# Antibody mutations at the interface with a HepT family toxin

The target was a HepT family RNase toxin from a gammaproteobacterial type VII toxin-antitoxin system.

Target sequence: MILAEKLESLRKCVRRLEEKRAASIAELRADQDRQDILTLNLTRAVQLCVDMATHMLTTTEEPAPATMGEAFDGLAHLGLIDSTLQTQLKAAVGFRNVAIHNYQ

Starting Fv, with heavy (HC) and light (LC) chains each numbered sequentially: VH: QVQLVQSGAEVKKPGASVKVSCKASGYTLTSFVIHWVRQAPGQRLEWMGWIQHELGSTRYSQKFQDRVTITRDTSTTTAYMELSSLRSEDTAVYYCALYIRSSNGGLTNIWGQGTMVTVSS VL: DIVMTQSPDSLAVSLGERATINCKSSQSLLYSSNGKNYLAWYQQKPGQPPNLLIYWGSKRASGVPDRFSGSGSGTDFTLTISSLQAEDVAVYYCHQSYSDDRTFGGGTKVEIK

A model of the two together, with the target as the first chain:
């Protein structure tokens, strides 16, 4: 139930990102409302991935994650995601952290 | 209080299959990992595999991957381990186990009571 | 496949004295992404399921007495019982969860001398 709810929320974020995706960097730079919608939904999507990963780790021997990226290290160690996806998700956390810092 | 209660002892002939159940009781979380471990008399422990209960994702020991199937029923909070093509060397106690993280962050584990499976002709 | 080798196979120790059990893995158990050694120690008393003593090489599990300690890193690990008590008579196993194909050591039987 908890994972299913988070997964549905994640799907909504992904659909919104697809709807608002710019055709070019120039189009993106010209549209502040699009930038805001993309930033919000990307930030939410990354947070949902971290929340689902943390939930999956609670009854394993994996360390409690001290950072958002560490949740994906635990999933990769368990073999639930491969090292390519692990790297990509950790990069997405880095982007989300920069995006949040710049908006505040 | 969390407990793992396993199905009773079984006697099987070579070539048959056995399916052992492991019911989690007193457990409110839906997302947890159940491990299966066996121990032949006088032998070391052997890890067989695990299942993530909510997702149904599994991992299997290379030794057992061709003969073991781990499943679950989320409605009864029960995991199952099925071992096929049984041989006399499969005579062992079969355990299920999970890790519990306490509210103070400490880790421990909970083991089922074990299920003796005897394979004899 | 990571081979876990324990020594000694059996050990007799007088009450109140130190027991030392060694475990060697065929490859490093240190996961670079989080800096943890995926090495655990289990105690199994006769007729009982195993019980977790130590995880991540050196962290005591909940409820485990202070006399149990784990040390080492990489490929060489040690379980120490600082003052052996009667209830510590058991078989002790090291266990790696570094790889998907998790493995146990052969066990060390600890007895009172």
């Amino acid at each position: 139930m908890i994972l299913a709810e988070k997964l549905e929320s994640l799907r909504k974020c992904v659909r919104r990102l697809e709807e608002k995706r710019a055709a070019s960097i120039a189009e993106l730079r010209a549209d502040q409302d699009r930038q805001d919608i993309l930033t919000l939904n990307l930030t939410r999507a990354v947070q949902l991935c971290v929340d689902m990963a943390t939930h999956m780790l609670t009854t394993t021997e994996e360390p409690a994650p001290a950072t958002m990226g560490e949740a994906f290290d635990g999933l990769a160690h368990l073999g639930l995601i491969d090292s390519t996806l692990q790297t990509q998700l950790k990069a997405a956390v880095g982007f989300r952290n920069v995006a949040i810092h710049n908006y505040q | 209080q969390v407990q793992l209660v396993q199905s009773g002892a079984e006697v099987k002939k070579p070539g048959a299959s056995v399916k052992v159940s492991c019911k989690a009781s007193g457990y409110t979380l839906t997302s947890f990992v159940i491990h299966w471990v066996r121990q032949a008399p006088g032998q070391r422990l052997e890890w067989m595999g695990w299942i993530q209960h909510e997702l149904g994702s599994t991992r299997y020991s290379q030794k057992f991957q061709d003969r073991v199937t781990i499943t679950r029923d989320t409605s009864t909070t029960t995991a199952y381990m099925e071992l096929s093509s049984l041989r006399s060397e499969d005579t062992a106690v079969y355990y299920c186990a999970l890790y519990i993280r306490s509210s103070n962050g400490g880790l421990t584990n909970i083991w089922g009571q074990g299920t003796m499976v005897t394979v004899s002709s | 496949d990571i081979v876990m080798t324990q020594s000694p196979d059996s050990l007799a120790v007088s009450l109140g004295e130190r027991a030392t059990i060694n475990c060697k893995s065929s490859q490093s158990l240190l996961y670079s992404s989080n800096g943890k050694n995926y090495l655990a120690w289990y105690q199994q008393k006769p007729g009982q399921p195993p019980n977790l003593l130590i995880y991540w090489g050196s962290k005591r599990a909940s409820g485990v007495p202070d006399r149990f300690s784990g040390s080492g890193s990489g490929t060489d690990f040690t379980l120490t019982i600082s003052s052996l008590q009667a209830e510590d008579v058991a078989v002790y196993y090291c266990h790696q969860s570094y790889s998907d194909d998790r493995t146990f050591g052969g066990g060390t039987k600890v007895e009172i001398k």

All structures and effects on binding described here were computed, and none was measured.

## HC CDR-H1, CDR-H2 and their surroundings

Round 1 introduced HC L29F, and predicted affinity increased. Both residues at this CDR-H1 position only grazed target T59. The new contacts arose elsewhere: HC E54 met target M1 and hydrogen-bonded to the I2 backbone, while LC S97 settled against target E61. The larger ring may have acted indirectly, by adjusting the loop. This variant became the parent.

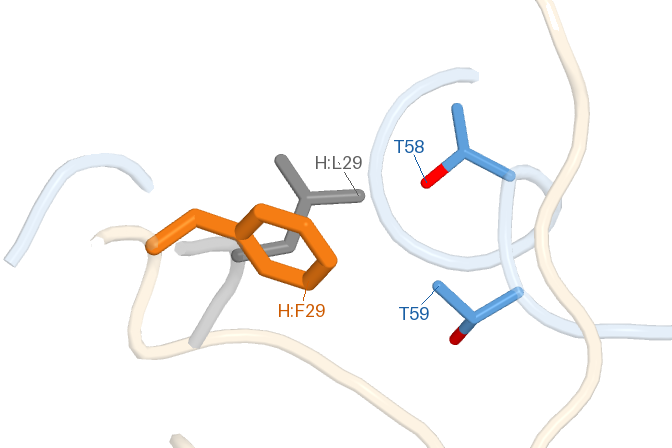
HC L29F beside target T58 and T59, with the old side chain in gray, the new one in orange and target residues in blue. Throughout, dashed lines are the polar contacts of just the one model drawn; the text goes by what most predictions agree on, which may be fewer bonds.

In round 2, HC L55I with LC S97K left predicted affinity essentially unchanged, and the parent was retained. Isoleucine preserved the nonpolar contacts with target L3 and M56. Lysine lay against target E61 but lost the serine's hydrogen bond and formed no salt bridge. HC E54 gained a bond to target H55, whereas CDR-H1 lost contacts with target H55 and T59.

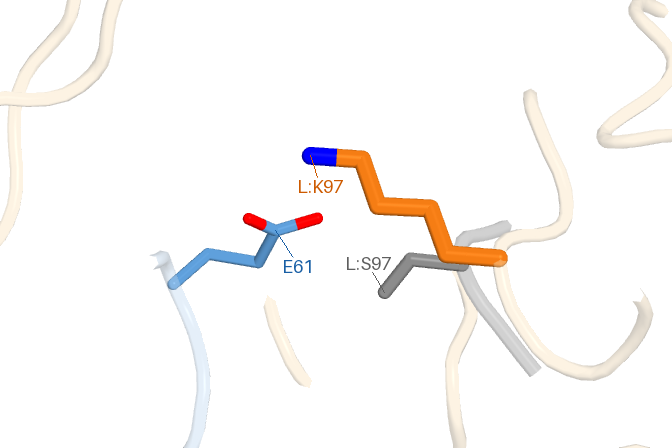
LC S97K with target E61.

Round 3 tested HC H35R, whose predicted effect was negative. Arginine replaced a marginal contact with a salt bridge to target E61, but HC R59 lost its hydrogen bond to the target G79 backbone. Since LC R102 already paired with E61, a second bulky cation may have added more crowding than attraction.

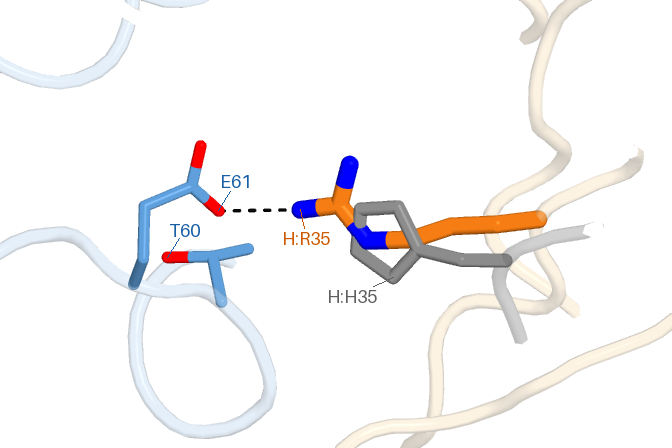
HC H35R with target T60 and E61.

HC W50Y, in round 4, was computed to be unfavorable. The CDR-H2 tryptophan had rested against target L80, and tyrosine exchanged this contact for a hydrogen bond to the target L78 backbone. HC V33 also lost contact with target T60. A new polar bond apparently could not replace the broad ring's coverage of the leucine.

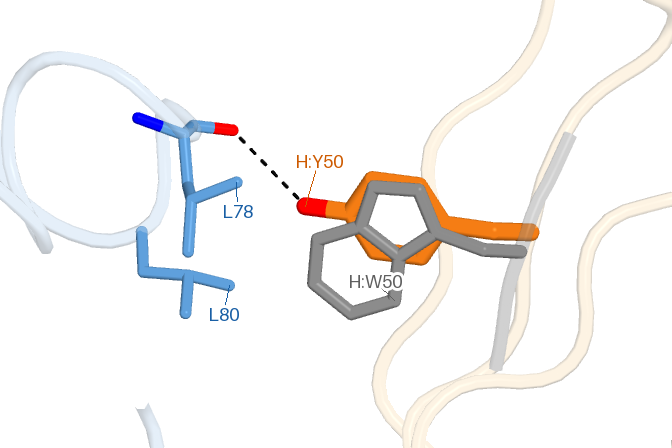
HC W50Y with target L78 and L80.

## CDR-L1 and the region around target residues 59–63

Round 5 combined LC Y31W and K36N, and predicted affinity decreased. Tryptophan stayed against target H77 but lacked the tyrosine's hydrogen bond to the target D73 backbone. Asparagine remained beside target P63, while HC V33 again slipped off target T60. Either mutation could have been responsible.

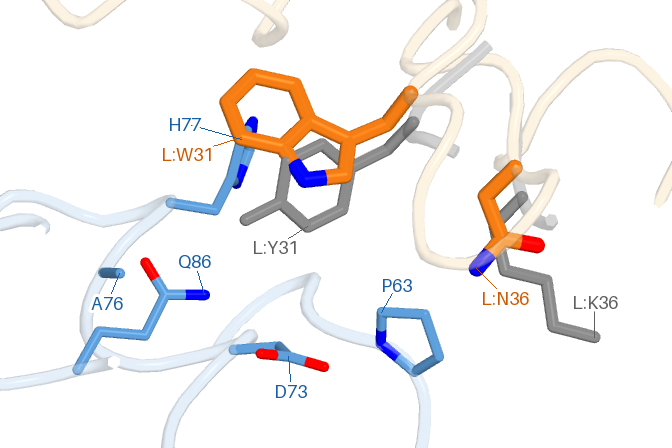
LC Y31W and K36N with target P63, D73, A76 and H77.

For LC Y38L with R102Y in round 6, the predicted effect was strongly negative. In the parent, LC Y38 hydrogen-bonded to target E62 and lay against E62, P63 and H77, and LC R102 formed a salt bridge with target E61. The variant could not be placed reliably on the target. Removing a polar partner from each glutamate at once was a plausible cause.

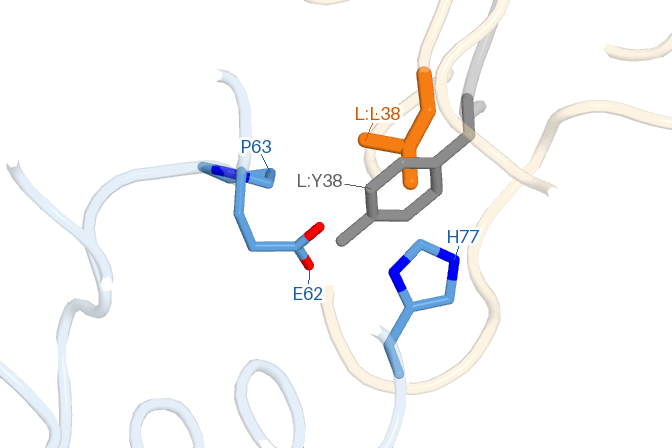
LC Y38L with target E62, P63 and H77.

Predicted affinity fell sharply in round 7, with HC L55P and Y99Q. HC L55 had covered target L3 and M56, while HC Y99 only brushed target T59. The variant's binding mode was too uncertain to assign new contacts. Proline may have distorted CDR-H2, or losing the aromatic ring may have unsettled CDR-H3.

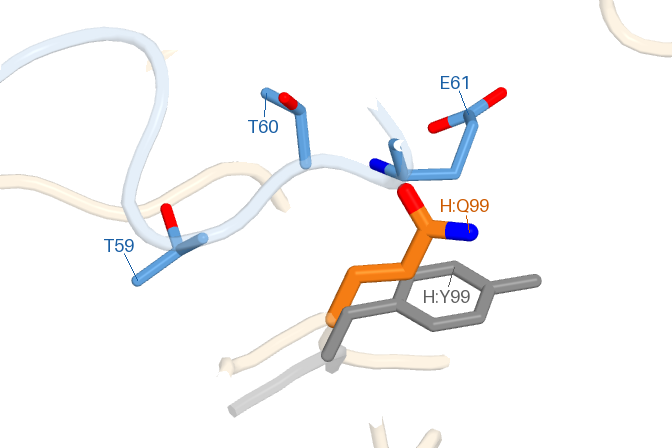
HC Y99Q, overlaid on the parent's pose, with target T59, T60 and E61.

## The surface around target T60 and L78

Round 8 paired HC V33H with LC D100L and was computed to be neutral, so the parent stayed. Valine had contacted target T60 and made a backbone hydrogen bond to T59, whereas histidine only skimmed target T60, L78 and L80. Leucine in CDR-L3 rested on target L78 and G79, which the aspartate had hardly reached. HC S31 and R101 gained hydrogen bonds to target T59 and T58, respectively. Gains and losses may have cancelled.

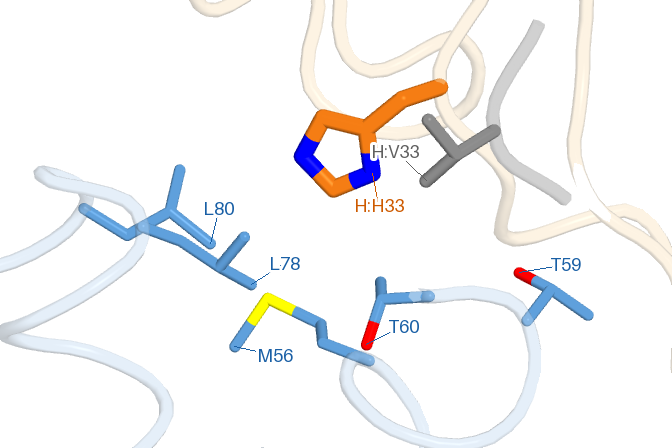
HC V33H with target M56, T59, T60, L78 and L80.

In round 9, HC V33F with LC D100L was computed to be favorable. Phenylalanine sat against both target T60 and L78, while LC L100 made only glancing contact with target residues 76–79. The new HC S31 and R101 bonds appeared again, and LC N34 reached target P63. This variant differed from that of round 8 only at HC 33, suggesting that a nonpolar ring suited this largely hydrophobic patch better than histidine. The contribution of D100L remained unresolved. Both mutations entered the parent.

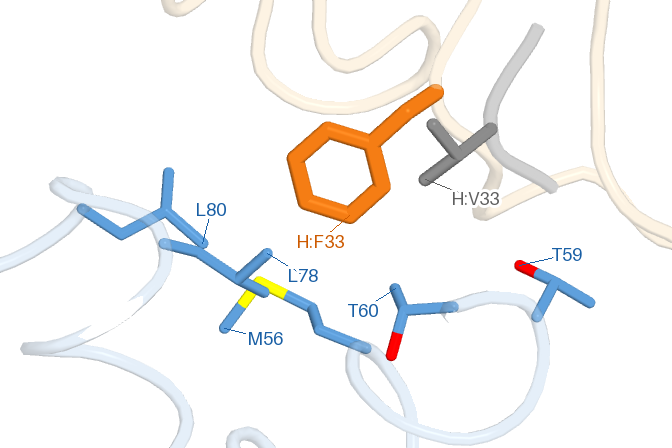
HC V33F with target M56, T59, T60, L78 and L80.

## CDR-H3 and neighboring loops

HC L107V, in round 10, produced a large decrease in predicted affinity. Leucine had lain against target T60 and E61, but the shorter valine held no lasting contact. HC R101 traded its bonds to the target T58 and T60 backbone for one to L57, and LC Y38 lost contact with target E61. The leucine's reach therefore seemed to support neighboring interactions as well as its own.

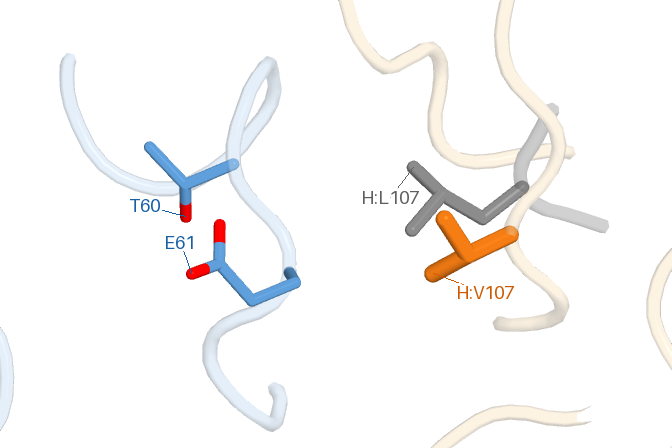
HC L107V with target T60 and E61.

Round 11 brought LC W56Y and S97Y, which were computed to be highly unfavorable. LC Y56 kept the tryptophan's contact with target P63 and its bond to the E61 backbone, adding one to the E62 backbone. LC Y97 lay against target E61 but lost the serine's hydrogen bonds to E61 and H77, and LC N34, LC Y38 and HC R101 also lost contacts. A ring at position 97 may have been too bulky, although neither mutation was tested alone.

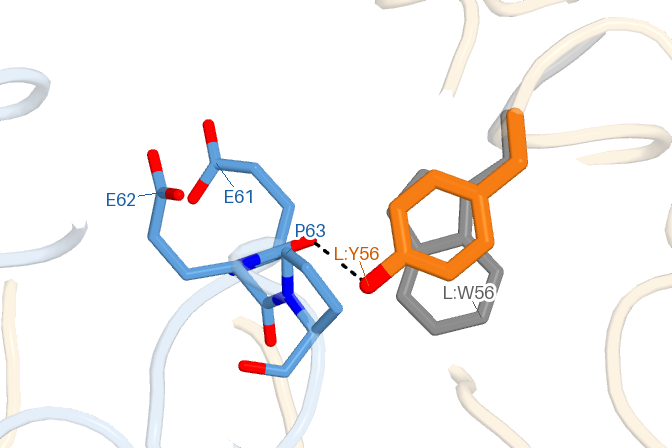
LC W56Y with target E61, E62 and P63.

The predicted effect of HC T108N in round 12 was negligible, and it was not adopted. Neither residue engaged the target persistently, consistent with a position outside the binding surface.

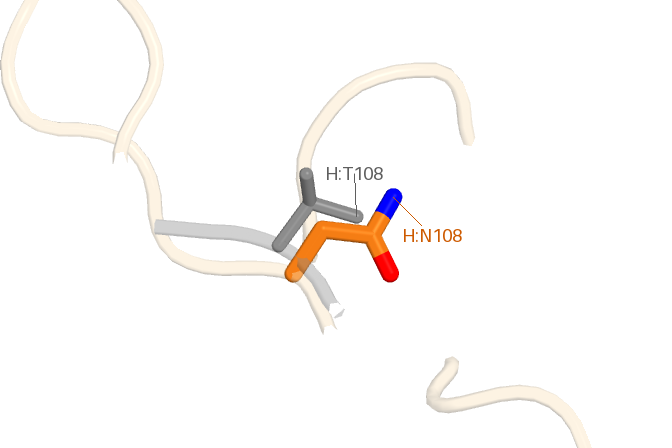
HC T108N, with no target residue near enough to be drawn.

With HC W50F and L107E in round 13, predicted affinity decreased. Phenylalanine maintained the contact with target L80, but glutamate only grazed target residues 60–62, where leucine had fitted closely. HC F33 shifted from target L78 to M56, and LC S97 lost its bond to target E61. Placing an acid near the target's glutamates was probably costly, though the smaller ring at HC 50 may have contributed.

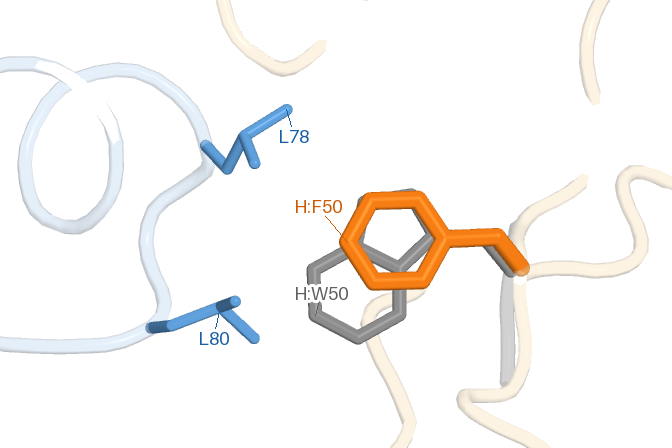
HC W50F with target L78 and L80.

## The rim near target T59, H77 and L80

Round 14 examined HC F29Y, which left predicted affinity about level. Tyrosine reached target T59, whereas phenylalanine had no persistent target contact in this parent. The added contact brought no evident benefit, and phenylalanine was kept.

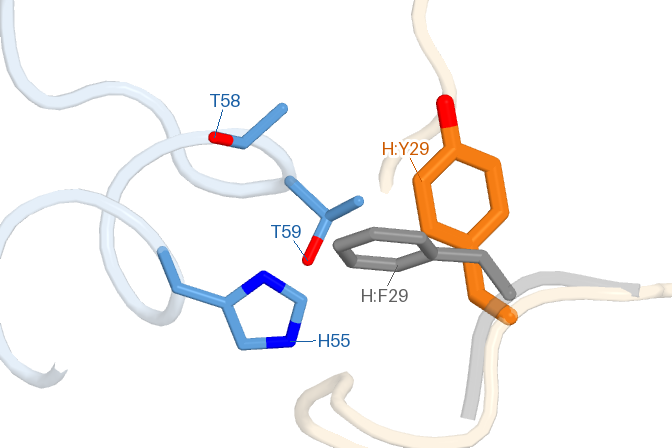
HC F29Y with target H55, T58 and T59.

In round 15, LC Y31L with Y98N had a positive predicted effect. Leucine preserved the contact with target H77; the tyrosine's earlier bond to target D73 was already absent from this parent. Asparagine retained the backbone hydrogen bond from position 98 to H77 and added a side-chain bond to the same residue. A compact amide may suit the histidine better, but the improvement could be assigned only to the pair. Both were carried forward.

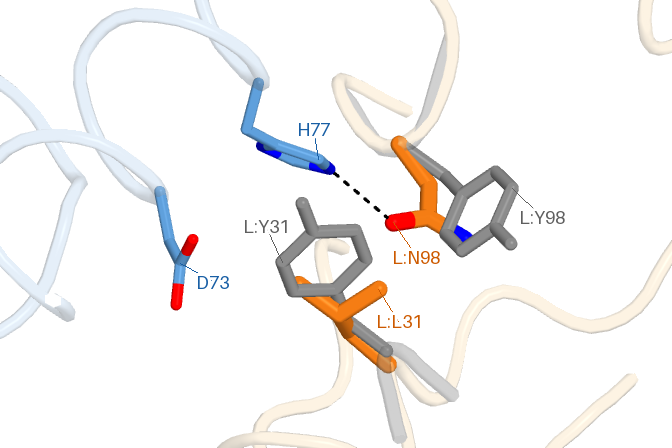
LC Y31L and Y98N with target D73 and H77.

HC G106T was computed to make no appreciable difference in round 16 and was set aside. Neither residue held a contact with the target. Elsewhere, HC R101 gained a hydrogen bond to the target E62 backbone and HC W50 lost one to the L78 backbone, perhaps offsetting changes.

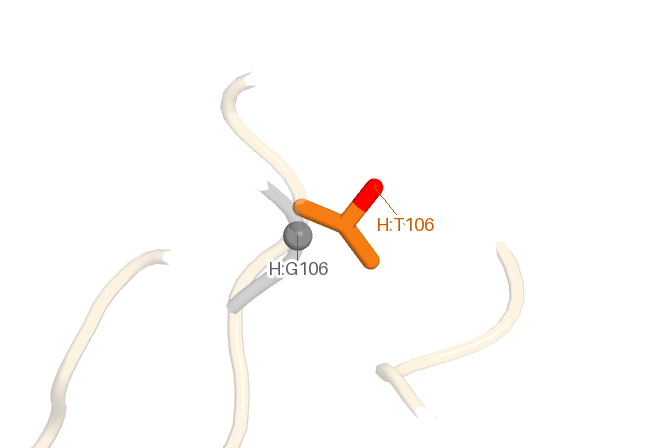
HC G106T, with no target residue within drawing range.

Round 17 combined HC S57K and LC S33N, with no clear shift in predicted affinity. Lysine lay along target L80, which serine had only brushed, and LC 33 stayed clear of the target in both forms. Extra contact at this edge appeared to add little, and the parent was retained.

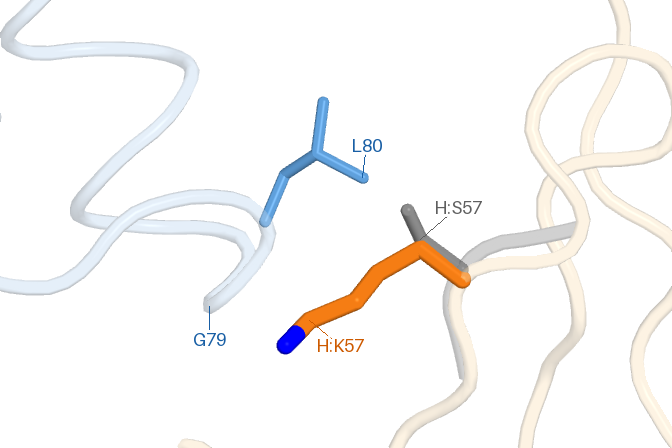
HC S57K with target G79 and L80.

## The resulting interface

The best design was that of round 15, carrying HC L29F and V33F with LC Y31L, Y98N and D100L. Its predicted affinity was much higher than that of the starting Fv, and its interface was modelled with confidence.

Best design: VH: QVQLVQSGAEVKKPGASVKVSCKASGYTFTSFFIHWVRQAPGQRLEWMGWIQHELGSTRYSQKFQDRVTITRDTSTTTAYMELSSLRSEDTAVYYCALYIRSSNGGLTNIWGQGTMVTVSS VL: DIVMTQSPDSLAVSLGERATINCKSSQSLLLSSNGKNYLAWYQQKPGQPPNLLIYWGSKRASGVPDRFSGSGSGTDFTLTISSLQAEDVAVYYCHQSNSLDRTFGGGTKVEIK

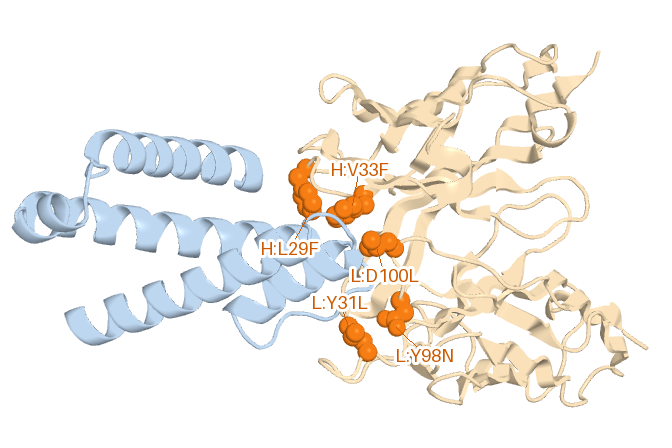
The whole complex, with the target in pale blue, the Fv in pale orange and side chains differing from the start as orange spheres.

The predictions favored close nonpolar coverage of target T60 and its neighbors. HC 107 needed the reach of leucine against target T60 and E61, and HC 33 did better with phenylalanine than histidine across target T60 and L78. Tryptophan at HC 50 covered target G79 and L80, leucine at HC 55 met target L3 and M56, and an aromatic residue was preferred over leucine at HC 29.

Around these contacts, the favored design supplied well-placed polar partners: LC R102 and the small LC S97 for target E61, LC Y38 for target E62, and HC R59, HC R101 and LC W56 for the target backbone. Target H77 was best served by LC L31 together with LC N98.

The predictions argued against shortening HC 107, replacing HC W50 with tyrosine, or adding an arginine at HC 35. They also disfavored, on evidence from paired mutations only, an acid at HC 107, a bulky ring at LC 97, proline at HC 55, and loss of LC Y38 and R102. A new hydrogen bond or salt bridge offered no predicted advantage in itself when established contacts were given up for it.